# Reading a minibinder interface on a HotDog domain, swap by swap

A phenylalanine on a β-strand is the landmark of this site, offering a partner both an aromatic ring and a stretch of backbone to pair with. It belongs to the target, a HotDog ACOT-type domain-containing protein from Bacteroidota.

Target sequence, possibly one domain of the protein: MLIEAEIEERKSKAITSVFKVVFPDTTNHHNTMFGGRVIMMMTETAFMTATRFCRKNFVIVSSDKIDFSKPIPAGSLVEMVGEVESIGNTSIRIRVNVYREKMREDERIQVVTGVFTLVALDDNFKPISILD

Starting minibinder, 88 residues: RITFDFKVKPEGEEDVLLVNDLIARILELAFDLFESDLPDKVEFERELLGFPLKVKAERKGNKLKVKAEIEKGGFKLKVEVEIEDEDQ

Co-folded model of the target and the binder:
């Protein structure tokens, strides 16, 4: 059984940053980083964050509603930051914040946030407790 | 403006890459539908990466709602996407 202080330390150590440069060939028909690719990177970041918090097998089972506030144009530097938001018995919720920066300016803007729910599984693909 | 969510019921050896790939392709389909000159309501089925995909799309004014569902065996994926034009 983990005490609350140990849980908060593990949350802090699980924080995950993923960086990506948006090249023209990675954009879609709007000359911006397409939303599907953004979601794919966010779910990967969420998976990495959950795994770093607890070394169990995870599967993503849902997202909360995600609002895309701004496009991410080609030439942007993108940072995705995953953090543990809450921990259930067999599930964990990961918040992923996405920031963009221009390559030639020192400006960082949050463009989207999403919350993903993942479930820990044992070797027989059955849910298991996260905190044990 | 785009809003998005999904739910997955996994079966067996589902991994992040397969679900992510399916979701990404469904989002691209939703954008293609949004930019298409289609009727206000459409329903169709297609194959996506070997999975049967059912799509329902409804346009009301400047908003398109797309619901996409995959069901194969015990595996289920539901994706909802709303795409709305910029205000003028």

All structures here are computed, and each outcome reflects a prediction about the interface rather than a measured affinity.

That phenylalanine is target F68. The binder's first strand makes backbone hydrogen bonds with it and with target I66, S63 and V61, while the binder's first helix lies against target helix residues including I39, T43 and F47. Each design makes one swap in the current lead, the best binder so far, which is initially the starting sequence.

## Design 1: T3→K

Swapping T3→K in the binder's first strand leaves predicted affinity about the same. Threonine rests against target K65 and D67, whereas lysine keeps only D67. Their charges are complementary, but no salt bridge appears. A new hydrogen bond from binder E35 to target H29 brings no clear benefit, and the swap is dropped.

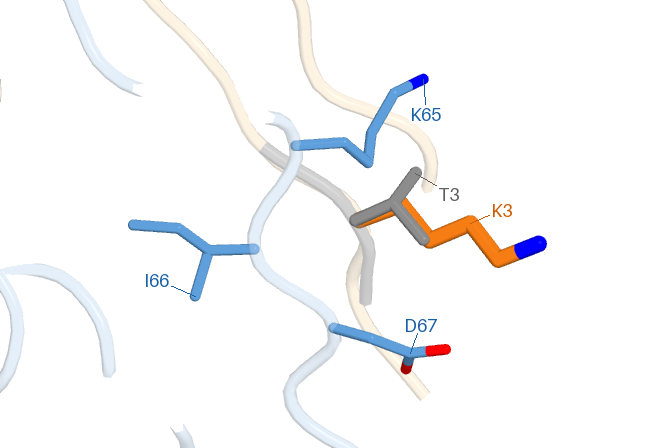
Binder T3→K beside target K65, I66 and D67, with the old side chain gray, the new one orange and target residues blue. Only one of the repeated predictions is pictured each time, with dashes for its possible hydrogen bonds; only those that persist from model to model count as bonds in the text.

## Design 2: I23→M

With I23→M in the first helix, the modelled interface holds level. Isoleucine only grazes target I39, and the longer methionine is similarly tentative with I39 and T43. Meanwhile, binder L27 loses contact with target I39. The starting sequence remains the current lead.

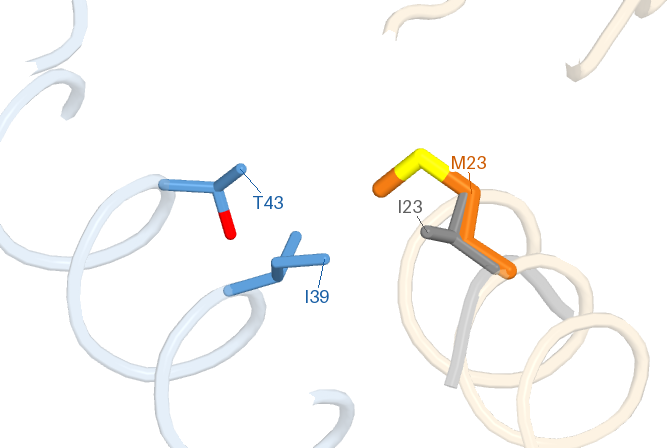
Binder I23→M with target I39 and T43.

## Design 3: I2→W

The first-strand swap I2→W brings a large predicted gain. Like isoleucine, tryptophan lies against target F68 and pairs with its backbone. The new contacts appear elsewhere: binder F4 reaches target F68, binder E13 meets target N124, and binder V19 meets target V59. The broad indole ring may cover F68 better and help seat the whole binder, though that is an inference. This design becomes the current lead.

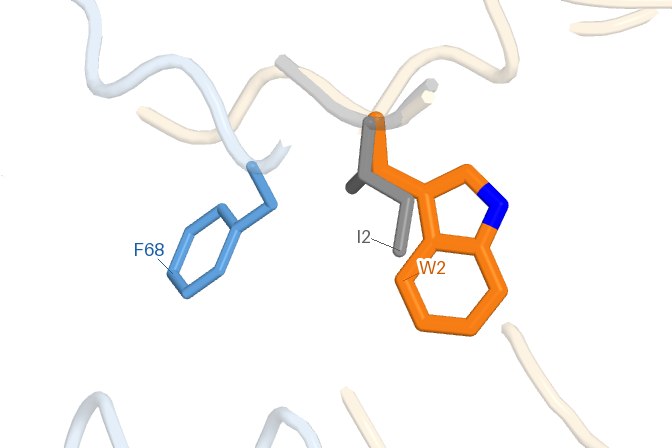
Binder I2→W next to target F68.

## Design 4: R1→Y

R1→Y, in the loop at the binder's N-terminus, makes no appreciable difference to the prediction. Arginine forms a salt bridge with target D67 and touches S69. Tyrosine gives up the charge pair and leans on target F68 and S69. This could be an even trade, or neither interaction may matter much. R1 stays.

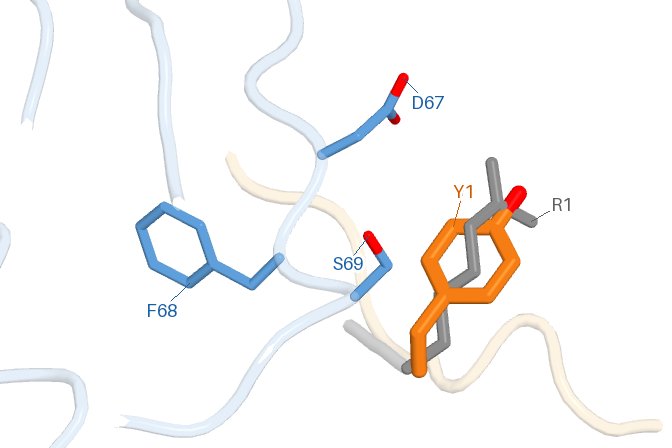
Binder R1→Y near target D67, F68 and S69.

## Design 5: R1→T

Predicted affinity is also essentially unchanged by R1→T. The small threonine retains contact with target S69 and offers nothing in place of the salt bridge to D67. That suggests the bridge contributes little, as is common at a mobile chain end where water competes for charges. The current lead stands.

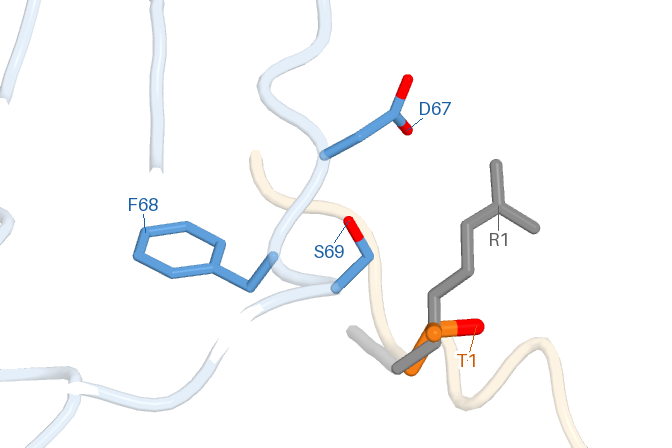
Binder R1→T with target D67, F68 and S69.

## Design 6: L17→M

The first-helix swap L17→M ties with the current lead in the prediction. Leucine and methionine both sit against the ring of target F47, and being similar in size and hydrophobicity, they seem to serve equally well. Binder E28 loses touch with target M40 at no evident cost. L17 is kept.

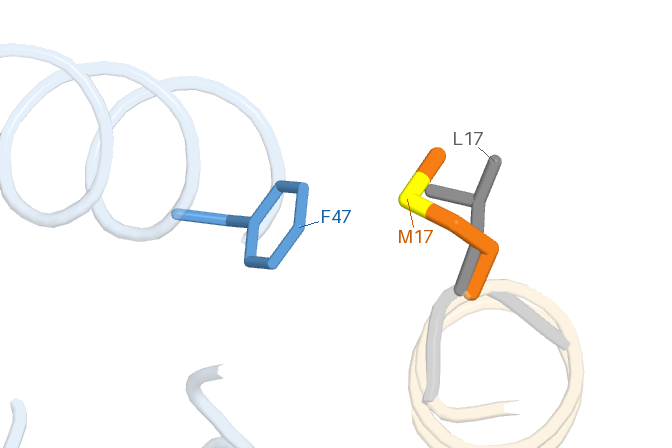
Binder L17→M beside target F47.

## Design 7: R1→P

R1→P yields neither a predicted gain nor a loss. Proline touches target S69 but cannot reproduce arginine's salt bridge to D67, and binder E28 again parts from target M40. Proline's constrained backbone is probably tolerated because this position precedes the paired strand. The swap is not carried forward.

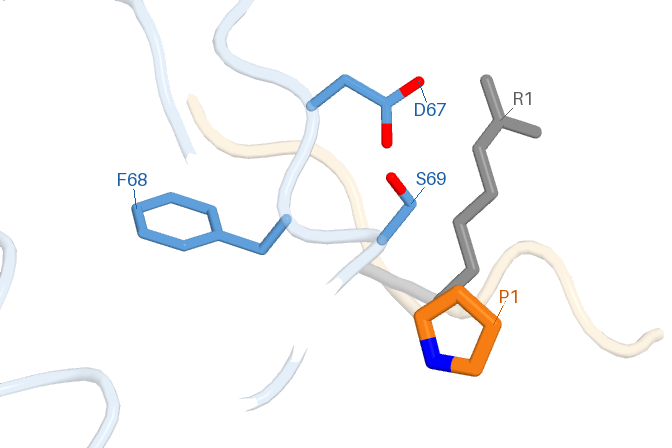
Binder R1→P alongside target D67, F68 and S69.

## Design 8: V8→F

The first-strand swap V8→F brings a large predicted loss. Valine fits against target V61 and pairs with its backbone. Phenylalanine preserves both interactions and reaches target V59, but the binder shifts position.

Binder F4 leaves target F68, binder V16 leaves target N57, and binder E13 moves from target N124 to F125. A new hydrogen bond from binder N20 to target T43 does not compensate. The ring appears too bulky to fit without disturbing the wider interface, and V8 stays.

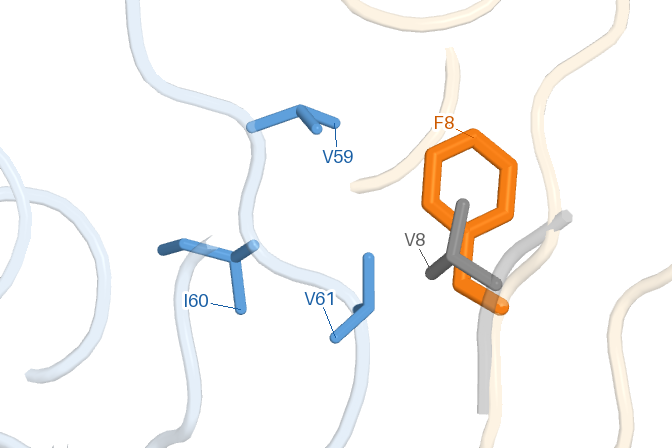
Binder V8→F with target V59, I60 and V61.

## Design 9: F6→L

With F6→L, midway along the first strand, predicted affinity is lower. Phenylalanine nestles among target I60, S62, S63 and F116. Leucine loses this packing, although the backbone hydrogen bonds to S63 survive.

Binder W2, F4 and V8 pick up contacts with target I39, I66 and I60, respectively, while binder E28 loses target G36. Leucine is hydrophobic too, but is probably too small to fill the ring's space. The current lead keeps F6.

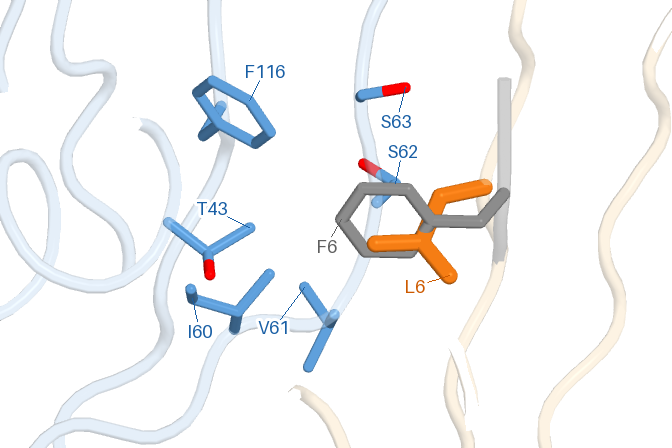
Binder F6→L among target T43, I60, V61, S62, S63 and F116.

## Design 10: R1→K

The prediction hardly moves for R1→K. Lysine preserves the positive charge and the contact with target S69, yet the salt bridge to D67 disappears. Aromatic, small, cyclic and charged replacements have all fared alike, which suggests that this terminal side chain matters little. R1 remains.

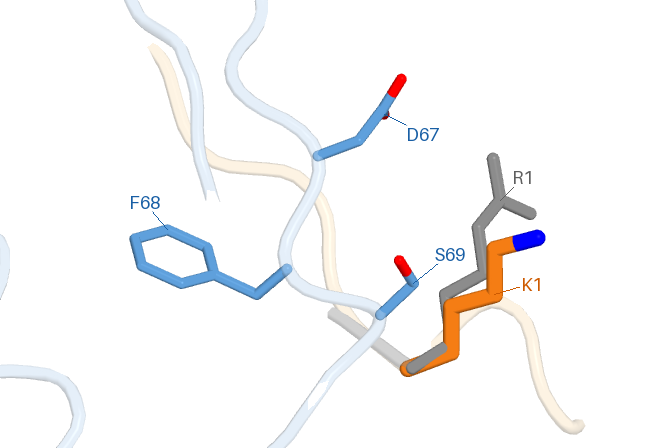
Binder R1→K beside target D67, F68 and S69.

## Design 11: F4→M

With F4→M in the first strand, the modelled interface improves. Methionine keeps phenylalanine's contacts with target I39 and F68, along with the backbone pairing to I66. Elsewhere, binder E35 gains a hydrogen bond to the backbone of target G35, and binder T3 loses contact with target D67.

A flexible side chain may fit between I39 and F68 more comfortably than a rigid ring, but the contacts alone do not settle the cause. This design, carrying W2 and M4, becomes the current lead.

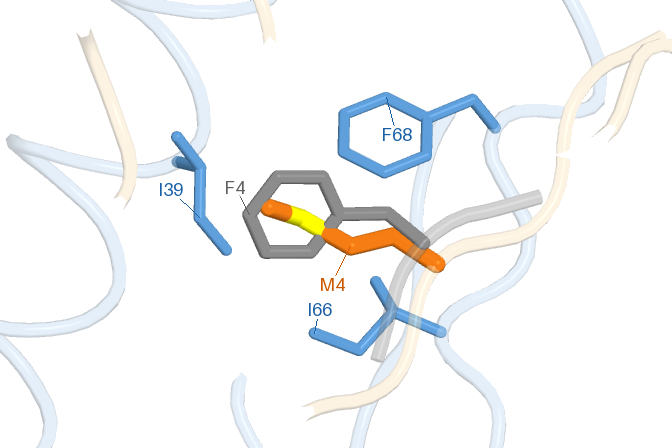
Binder F4→M with target I39, I66 and F68.

## Design 12: V8→N

V8→N comes out far behind in the prediction. Asparagine retains valine's contact and backbone pairing with target V61, and adds hydrogen bonds to the backbone of I60 and V61. Binder W2 and T3 gain contacts with target F68 and D67, respectively, while binder E35 loses its bond to target G35.

Extra hydrogen bonds need not help, since stripping water from an amide can cost more than they return. Together with the phenylalanine result, this suggests that the position needs a side chain both compact and nonpolar. V8 is retained.

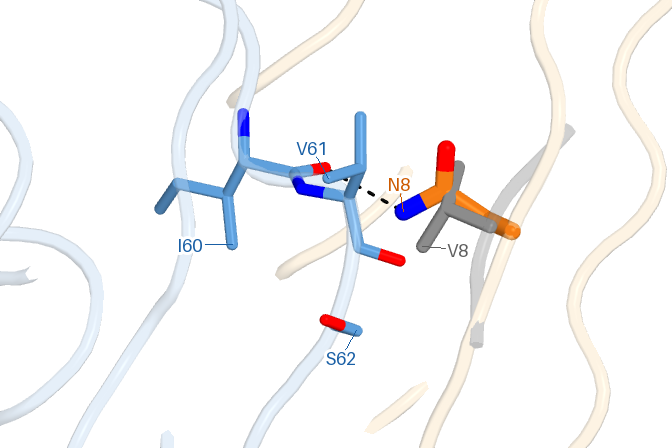
Binder V8→N next to target I60, V61 and S62.

## Design 13: V16→L

V16→L, in the first helix, leaves the modelled interface about as good as before. Leucine keeps valine's contacts with target N57, V59 and F125 and extends to L121. Binder F75 also reaches target F125, but binder V19 loses target V59 and F125. The changes plausibly cancel, and the swap is set aside.

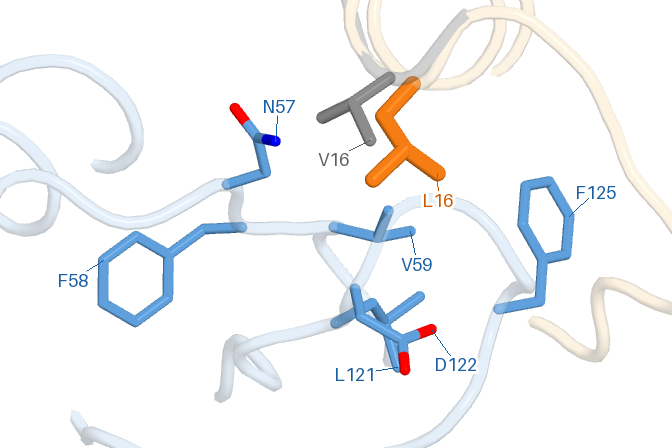
Binder V16→L among target N57, V59, L121 and F125.

## Design 14: R25→K

Predicted affinity holds steady with R25→K in the first helix. Arginine lies against target M40, whereas the shorter lysine finds no lasting contact with the target. The original contact therefore seems to contribute little. The current lead is unchanged.

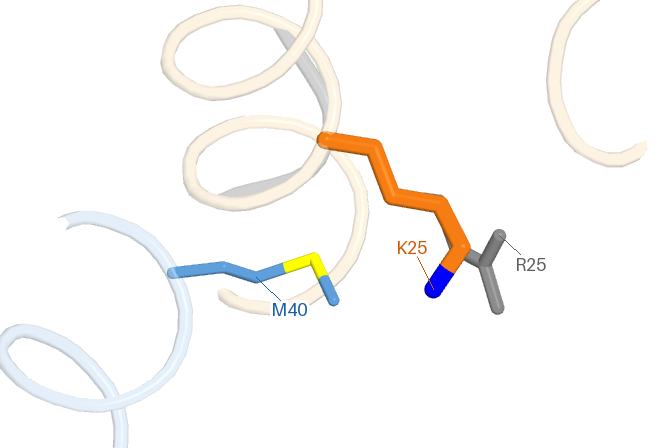
Binder R25→K with target M40.

## Design 15: D5→H

The first-strand swap D5→H comes out even in the prediction. Aspartate only brushes target S63, D64 and K65. Histidine settles more fully against K65, while binder P10 loses contact with target F125. The exchange offers no apparent advantage, so D5 stays.

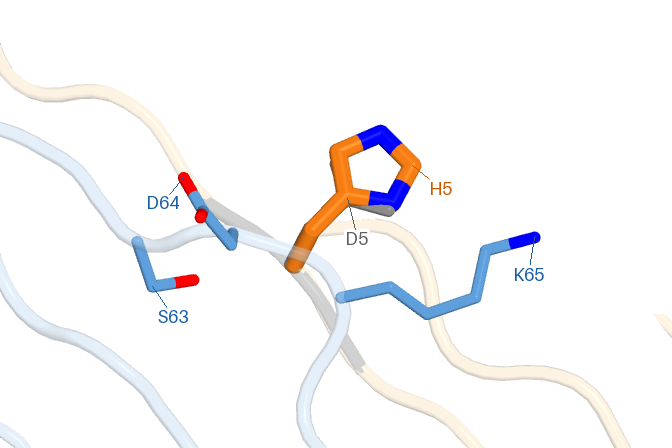
Binder D5→H near target S63, D64 and K65.

## Design 16: E28→Q

E28→Q, in the first helix, is neutral in the prediction. Glutamate contacts target G36 and M40, while its uncharged counterpart keeps only G36. Neither target residue is charged, which may explain why removing the charge matters so little. The swap is not adopted.

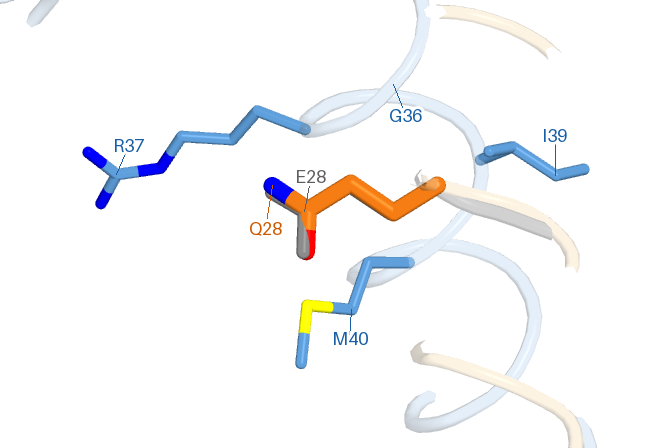
Binder E28→Q beside target G36, R37, I39 and M40.

## The final lead and what the target wants

The best design overall is design 11, which combines I2→W and F4→M. It shows a large predicted gain over the start, and its interface is modelled with confidence.

Final sequence: RWTMDFKVKPEGEEDVLLVNDLIARILELAFDLFESDLPDKVEFERELLGFPLKVKAERKGNKLKVKAEIEKGGFKLKVEVEIEDEDQ

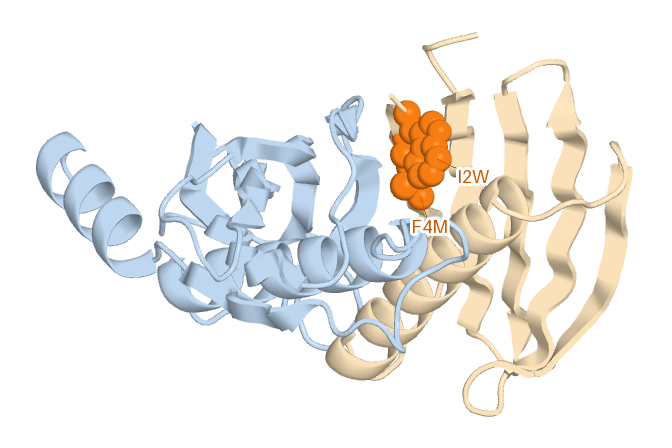
The whole final complex, with the target pale blue, the binder pale orange and the changed side chains, W2 and M4, as orange spheres.

The predictions favor a binder strand whose positions 2, 4, 6 and 8 pair with the backbone of target F68, I66, S63 and V61, each carrying a hydrophobic side chain of suitable shape. They prefer broad tryptophan at 2, flexible methionine at 4 beside target I39 and F68, aromatic phenylalanine at 6 against target I60 and F116, and compact valine at 8.

The binder's first helix completes the modelled interface. Its V16 and V19 cover target V59 and F125, its L17 meets target F47, and its L27 and F31 meet target I39 and F68, respectively. Binder N20 and E35 supply hydrogen bonds to the target backbone. Several of these positions are untested, so their individual importance is uncertain.

The swaps tried at binder positions 1, 3, 5, 16, 17, 23, 25 and 28 change little. The predictions chiefly favor preserving the fit along the strand: avoid trading the ring at 6 for a smaller aliphatic side chain, and avoid bulk or polarity at 8, even when it adds contacts.